Target, a bacterial DUF5680 domain-containing protein: MGSVNKKKLVTFLTGARANTYAAGKGKVKPVFPGSTQLEYKEGDWLYRDIYNLGNKIFVGLETVYFKGKPVWSMCYYGDFKKMTEKEIDEILREALIKYKDKVRLWYQVEWKNKNFKYICTPDSREGIEEVSGLEEIYKDREKVYYLYYAGGLIG

Starting design, a 63-residue minibinder: NMTEADEKEAKRLFKRLQRLQAQLEKSIDAGDKSPAAQARRESLRQKIASVRRQLRQIYRAAR

Co-folded model of the target and the binder:
Amino acid sequence: MGSVNKKKLVTFLTGARANTYAAGKGKVKPVFPGSTQLEYKEGDWLYRDIYNLGNKIFVGLETVYFKGKPVWSMCYYGDFKKMTEKEIDEILREALIKYKDKVRLWYQVEWKNKNFKYICTPDSREGIEEVSGLEEIYKDREKVYYLYYAGGLIG
Amino acid sequence: NMTEADEKEAKRLFKRLQRLQAQLEKSIDAGDKSPAAQARRESLRQKIASVRRQLRQIYRAAR
Repeated sequence: MGSVNKKKLVTFLTGARANTYAAGKGKVKPVFPGSTQLEYKEGDWLYRDIYNLGNKIFVGLETVYFKGKPVWSMCYYGDFKKMTEKEIDEILREALIKYKDKVRLWYQVEWKNKNFKYICTPDSREGIEEVSGLEEIYKDREKVYYLYYAGGLIG
Repeated sequence: NMTEADEKEAKRLFKRLQRLQAQLEKSIDAGDKSPAAQARRESLRQKIASVRRQLRQIYRAAR
């Protein structure tokens, strides 16, 4: 693996996530037809999230670049067929903002909001080197959303 | 879907996991590199892994 600064990578990644999908910002012209692409740049660091969305399924790939070289990446697959767009905005996006430093990394996250419970259950140990896990949302004990994620250092 | 019993157990396990993760983070932040401190951190990681396996069984079995 390369010798990228892991603390700076984590700080940049979590900030980039909060400033793109979670905030509804960052959309650029996608490099793949029909995809949605979000980007966030800070100095030598670039964050790209490119995904396909349809049938209330989303499949995508995050990549962090340092000085133009991909150094970290994470793929994901999510299913929100049992959630409305308003519920996605109020529960999922809010959880991603509220716990931006912990979600979809190596921390267990649980947050109860009204009759919803947001859960992120990692499979990986601590550290940005390798992350994997499962994100879920329950509405009154019924699972209405899930997302699998897996990624890590590549540069 | 989860039962009430599963939900109660998941709540208990989550609180234990929060406590374990806080202990591990505190130990890492202190930066003690002695063999005893490293052994404690590894012990915490094993306990965390165990609690995570139990939580995964509850949440991922609830379909």

The site spans strands carrying Glu110, Lys117, Ile119 and Tyr138, and loops that include Trp106 to Gln108, Asp123 to Glu126, and Arg141. Residues numbered above 100 belong to the target, and the rest to the two-helix binder. All structures and binding effects here are computed, and only experiments could confirm them.

## Mutant 1: positions 11 and 14

Lys11 and Phe14 lie in the first helix of the starting design, which has no reliable docking position. How would you characterise the impact of Lys11 to Ser and Phe14 to Ser on the bound state?

Result: The predicted bound state is greatly stabilised, and this becomes the current lead. Ser11 hydrogen-bonds to Glu110 and Lys117, and Ser14 to Gln108 and Glu110. Small hydroxyl side chains probably let the helix approach this polar surface, though either change could be responsible.

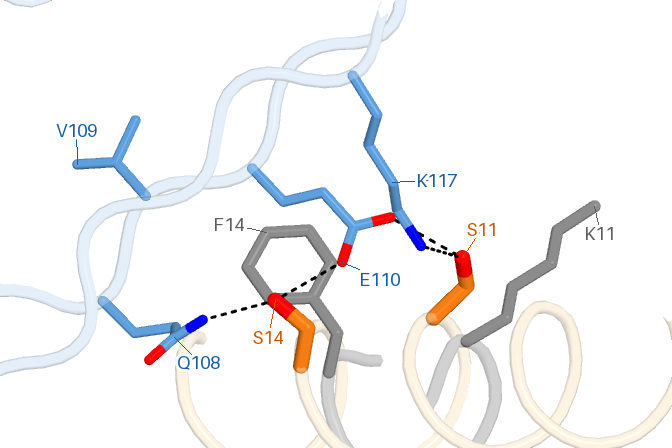
Lys11 to Ser and Phe14 to Ser near Gln108, Glu110 and Lys117, with old side chains gray, new ones orange and target residues blue. Only one of the repeated predictions is pictured each time, with dashes for its possible hydrogen bonds; the text counts only contacts that most of the models share.

## Mutant 2: position 10

Ala10, in the first helix, grazes Glu110. If you tried Ala10 to Phe, what outcome would you anticipate?

Result: A steep decline in predicted binding. The ring rests against Ile119, but Met2 loses its hydrogen bonds to Arg141, and Gln18 its bond to the Gln108 backbone. The added bulk may push the helix out of place.

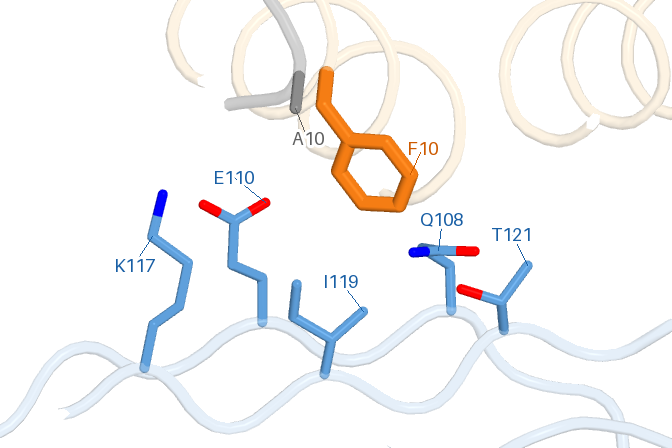
Ala10 to Phe, with Glu110, Lys117 and Ile119.

## Mutant 3: positions 18 and 21

In the first helix, Gln18 and Gln21 both hydrogen-bond to the Gln108 backbone, and Gln21 also bonds to that of Trp106. Would Gln18 to Asn with Gln21 to Ile hurt the binder's grip?

Result: Yes, the modelled grip is far weaker, with no dependable placement. Asn has a shorter reach and the Ile side chain cannot hydrogen-bond, so either could release this loop.

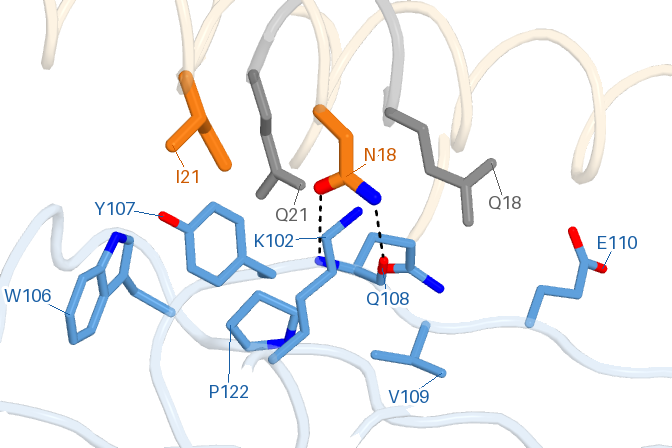
Gln18 to Asn and Gln21 to Ile, with Trp106, Tyr107 and Gln108.

## Mutant 4: positions 25 and 28

Late in the first helix, Glu25 hydrogen-bonds to Tyr107 and Ile28 leans on Glu126. Predict the consequence of Glu25 to Asp and Ile28 to Lys for target engagement.

Result: Probably stronger engagement, and both changes enter the current lead. Asp25 keeps the Tyr107 bond, while Lys28 forms a salt bridge with Glu126. Offering that acid a positive partner is a plausible gain, although neither change is tested alone.

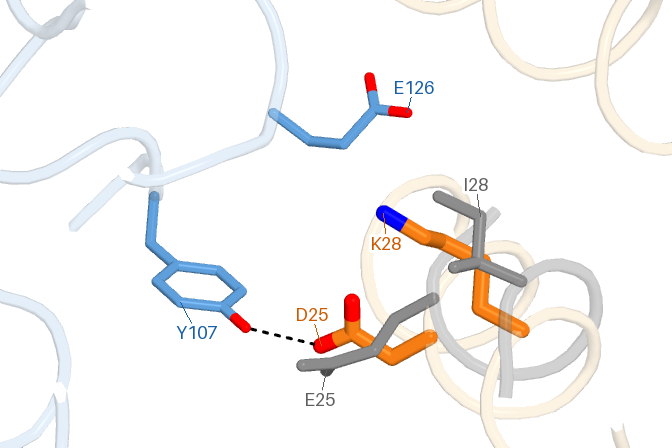
Glu25 to Asp and Ile28 to Lys, with Tyr107 and Glu126.

## Mutant 5: positions 1, 18, 52 and 59

Terminal Asn1 touches Glu142, and Gln18 holds the Gln108 backbone. In the second helix, Arg52 bonds to the Trp106 and Ser124 backbones, and Tyr59 lies against Ile119 and Tyr138. How do Asn1 to Leu, Gln18 to Glu, Arg52 to Glu and Tyr59 to His affect the bound state?

Result: It is predicted to be severely destabilised, leaving no clear binding position. Both glutamates lack the hydrogen-bond donors that backbone carbonyls need, but the four changes cannot be separated.

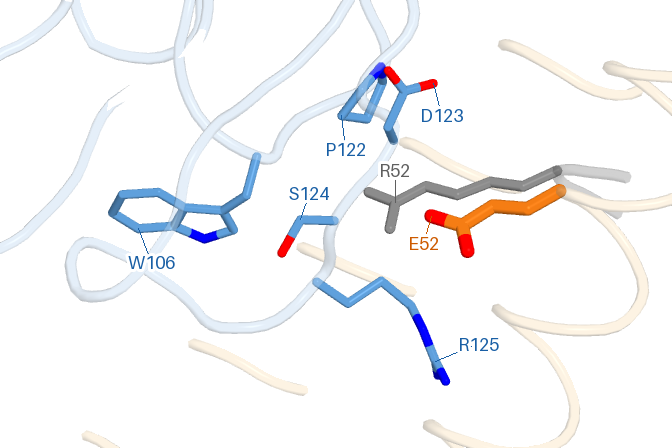
Arg52 to Glu, with Trp106, Pro122 and Ser124.

## Mutant 6: position 45

Arg45, in the second helix, forms a salt bridge with Glu126 but sits near the like-charged Arg125. What would you anticipate from Arg45 to Trp?

Result: A large decline in computed binding, and the docking becomes uncertain. The salt bridge seems to be worth more than relief from repulsion, or the rigid ring may simply not fit.

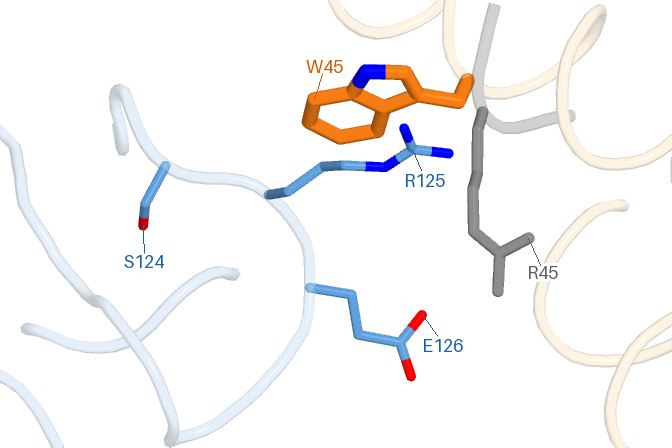
Arg45 to Trp, with Ser124, Arg125 and Glu126.

## Mutant 7: positions 21 and 59

Gln21 bonds to the loop backbone at Trp106 and Gln108, while Tyr59 covers Ile119 and Tyr138. Would Gln21 to Val with Tyr59 to Gly hurt the grip?

Result: Yes, predicted binding falls sharply, without a settled arrangement. Val gives up the amide, and Gly removes the ring and tends to loosen helices. Either loss could suffice.

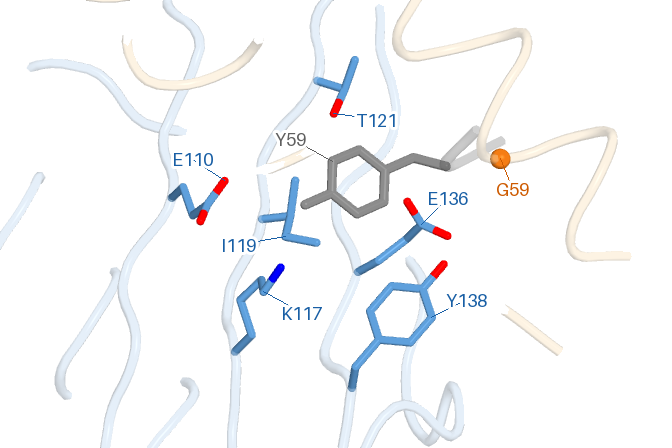
Tyr59 to Gly, laid onto the earlier design's pose, with Ile119, Glu136 and Tyr138.

## Mutant 8: positions 4, 25, 52 and 61

In the first helix, Glu4 brushes Arg141 and Asp25 bonds to Tyr107. In the second, Arg52 bonds to target backbone and Ala61 has no lasting contact. Predict the consequence of Glu4 to Thr, Asp25 to Leu, Arg52 to Phe and Ala61 to Trp.

Result: Probably much weaker engagement, as no convincing complex emerges. Leu25 and Phe52 both put hydrocarbon where hydrogen bonds were, making them likely but unproven causes.

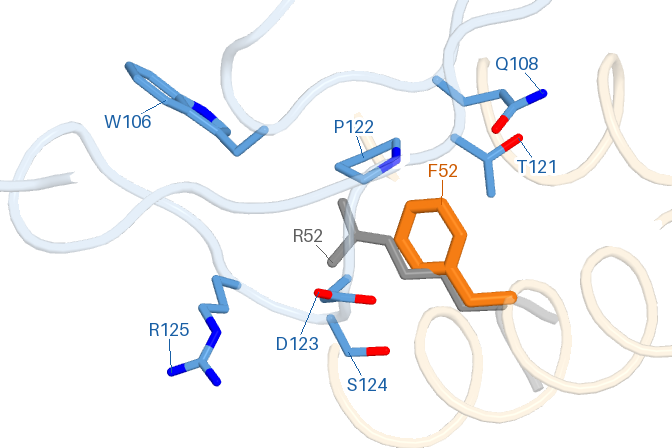
Arg52 to Phe, with Trp106, Pro122 and Ser124.

## Mutant 9: positions 2 and 4

Met2, in the N-terminal tail, rests on Tyr138 and hydrogen-bonds through its backbone to Arg141, which Glu4 only skims. How would you characterise the impact of Met2 to Glu and Glu4 to Arg?

Result: The modelled bound state is strongly destabilised and poorly defined. Glu2 may lose the hydrophobic packing that positions the tail, and Arg4 may repel Arg141.

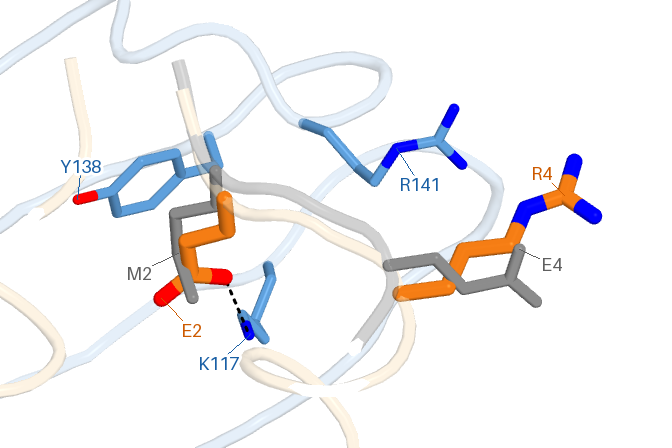
Met2 to Glu and Glu4 to Arg, with Tyr138 and Arg141.

## Mutant 10: positions 1 and 25

Asn1 touches Glu142, and Asp25 both packs against and bonds to Tyr107. If you tried Asn1 to Ser and Asp25 to Gln, what would you anticipate?

Result: A large predicted decline. Ser1 still meets Glu142, but Gln25 loses steady contact with the target, and Ser14 stops packing against Gln108. Since both Glu and Asp hold Tyr107, an acid seems to suit position 25, though Ser1 may contribute to the decline.

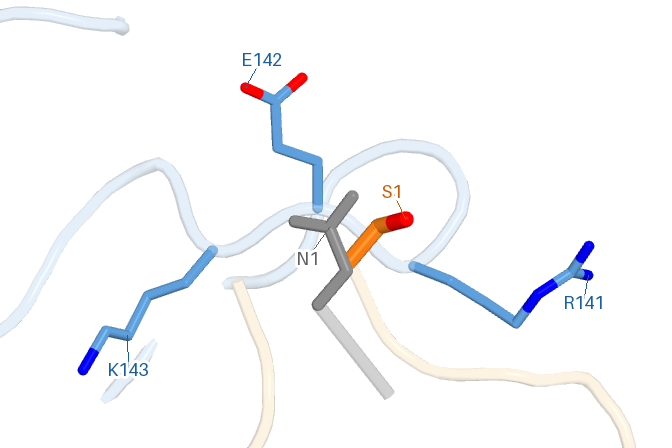
Asn1 to Ser, with Arg141, Glu142 and Lys143.

## Mutant 11: positions 3 and 21

Thr3, in the tail, has only slight contact with Arg141. Gln21 lies against Tyr107 and bonds to the backbone on either side. Would Thr3 to Leu with Gln21 to Asn hurt the grip?

Result: Yes, the computed grip is much weaker, and the binder finds no consistent position. Asn keeps the amide but is one carbon shorter, suggesting that reach matters. A role for Leu3 cannot be excluded.

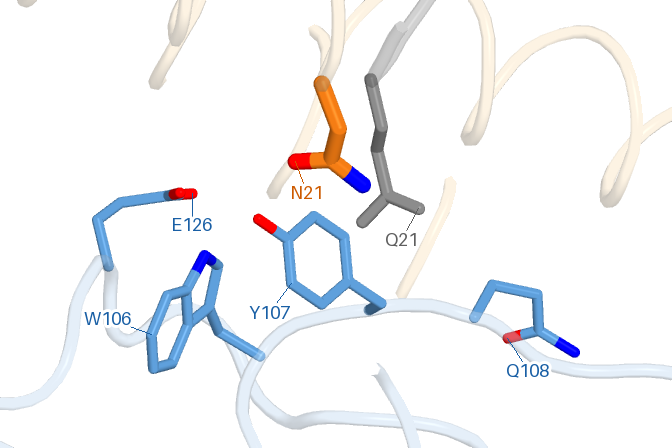
Gln21 to Asn, with Trp106, Tyr107 and Gln108.

## Mutant 12: positions 24 and 52

Leu24, in the first helix, sits against Glu126. Arg52 touches Pro122 alongside its backbone bonds. Predict the consequence of Leu24 to Phe and Arg52 to Trp.

Result: Probably far weaker engagement, with no trustworthy fit. Two large rings may crowd the loop running from Pro122 to Glu126.

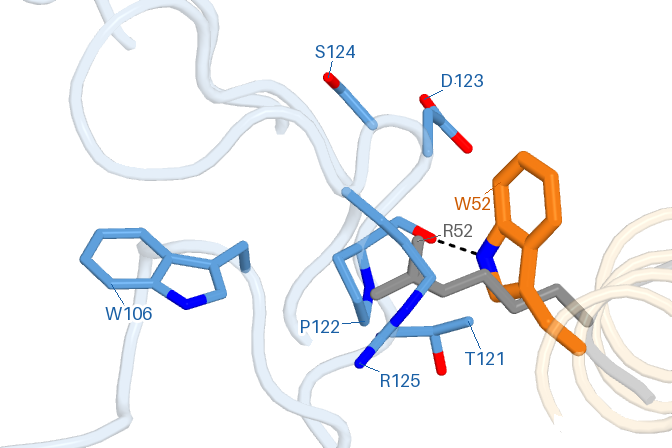
Arg52 to Trp, with Trp106, Pro122 and Ser124.

## Mutant 13: positions 18 and 24

Gln18 packs against Gln108 and bonds to its backbone, while Leu24 contacts Glu126. How do Gln18 to Met and Leu24 to Val affect the bound state?

Result: It is predicted to be destabilised. Met18 keeps the packing without the hydrogen bond, and the shorter Val24 hardly reaches Glu126. Both losses may contribute.

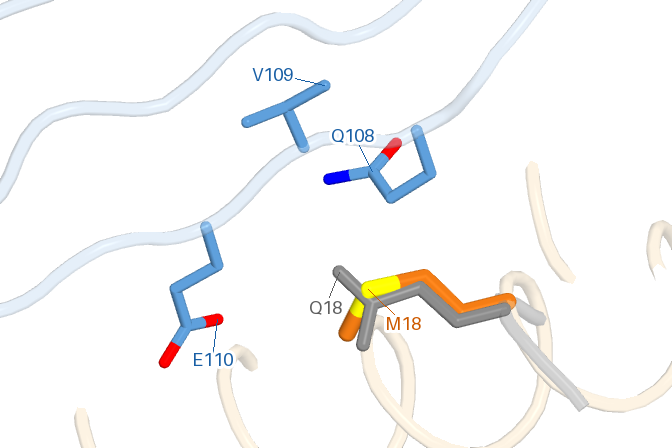
Gln18 to Met, with Gln108, Val109 and Glu110.

## Mutant 14: position 52

Arg52 rests on Pro122 and bonds to the Trp106 and Ser124 backbones. What would you anticipate from Arg52 to Gln?

Result: An improvement in predicted binding, giving a new current lead. Gln52 bonds to the Pro122 and Ser124 backbones, and binder Leu55 now meets Thr121. A shorter side chain that still donates hydrogen bonds may let the helix settle closer. Glu and Phe lack such donors, and Trp is much bulkier.

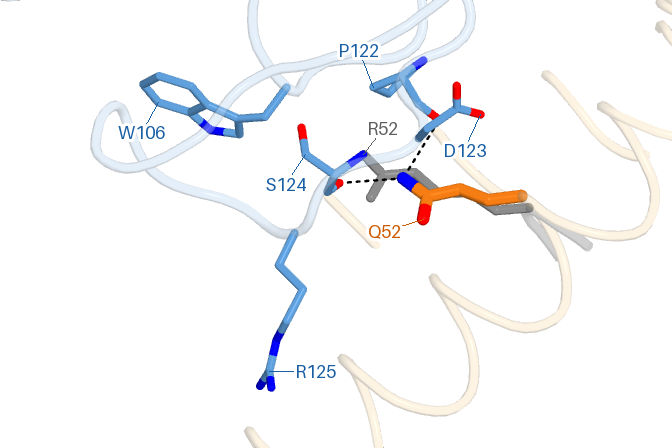
Arg52 to Gln, with Trp106, Pro122 and Ser124.

## Mutant 15: position 10

Ala10 makes only glancing contact with Glu110. Would Ala10 to Asn hurt the grip?

Result: Yes, binding is expected to weaken. Asn10 merely brushes Glu110, Lys117 and Ile119. Tyr59 gains a bond to Thr121, but Ser14 loses its bond to Glu110, and binder Glu42 its salt bridge with Arg125. Together with Phe, this suggests that the position has little spare room.

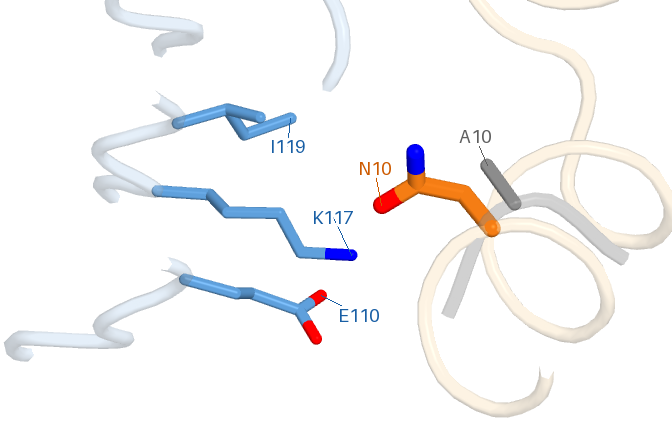
Ala10 to Asn, with Glu110, Lys117 and Ile119.

## Mutant 16: positions 1, 7, 17 and 63

At the binder's ends, Asn1 touches Glu142 and Arg63 grazes Lys143. In the first helix, Glu7 forms salt bridges with Lys117 and Arg141, and Leu17 lies against Gln108. Predict the consequence of Asn1 to His, Glu7 to Asp, Leu17 to Asn and Arg63 to Tyr.

Result: Probably stronger engagement, and all four changes are kept. His1 rests on Arg141, Asp7 retains only the Lys117 bridge, Asn17 adds a hydrogen bond to Gln108, and Tyr63 packs against Lys143. Elsewhere, Ser11 gains a bond to Lys112, while Ser14 loses its bond to Gln108 and Gln52 its bond to Ser124. The polar partner for Gln108 and the removal of a positive charge near Lys143 may help, but no change is isolated.

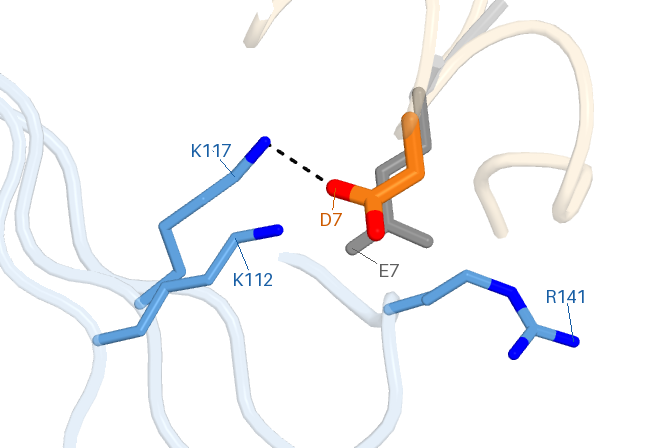
Glu7 to Asp, with Lys112, Lys117 and Arg141.

## What this target wants

Mutant 16 is the best design overall, with a confidently modelled interface and far better predicted binding than the start.

Final sequence: HMTEADDKEASRLSKRNQRLQAQLDKSKDAGDKSPAAQARRESLRQKIASVQRQLRQIYRAAY

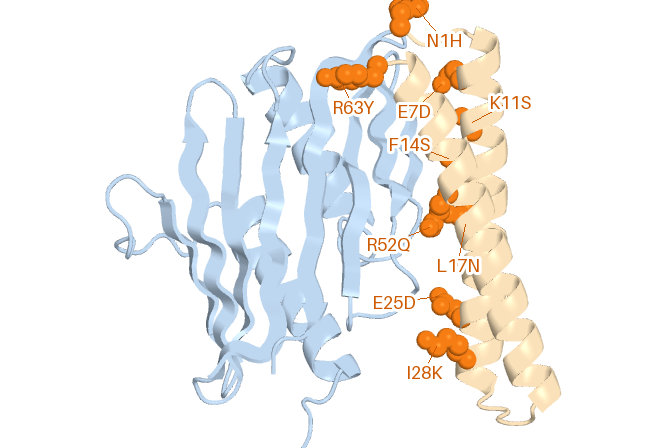
The whole final complex, with the target pale blue, the binder pale orange and side chains that differ from the start as orange spheres.

The predictions favor a largely polar first helix: serines at 11 and 14 facing Glu110, amides at 17, 18 and 21 along Trp106 to Gln108, and an acid at 25 for Tyr107. They also favor complementary charges, with Lys28 and Arg45 around Glu126. The final model further pairs Asp7 with Lys117, Glu42 with Arg125, and Arg56 with Asp123.

Position 52 does best with glutamine, bonding to the Pro122 backbone. Larger nonpolar surfaces have particular places: Met2 on Tyr138, Leu24 beside Glu126, Leu55 on Thr121, and Tyr59 over Ile119 and Tyr138.

Single changes argue against enlarging Ala10 or replacing Arg45 with Trp. Combined changes argue, less conclusively, against shortening or removing the amides at 18 and 21, dropping the acid at 25, placing a ring or an acid at 52, or giving up Met2 or Tyr59.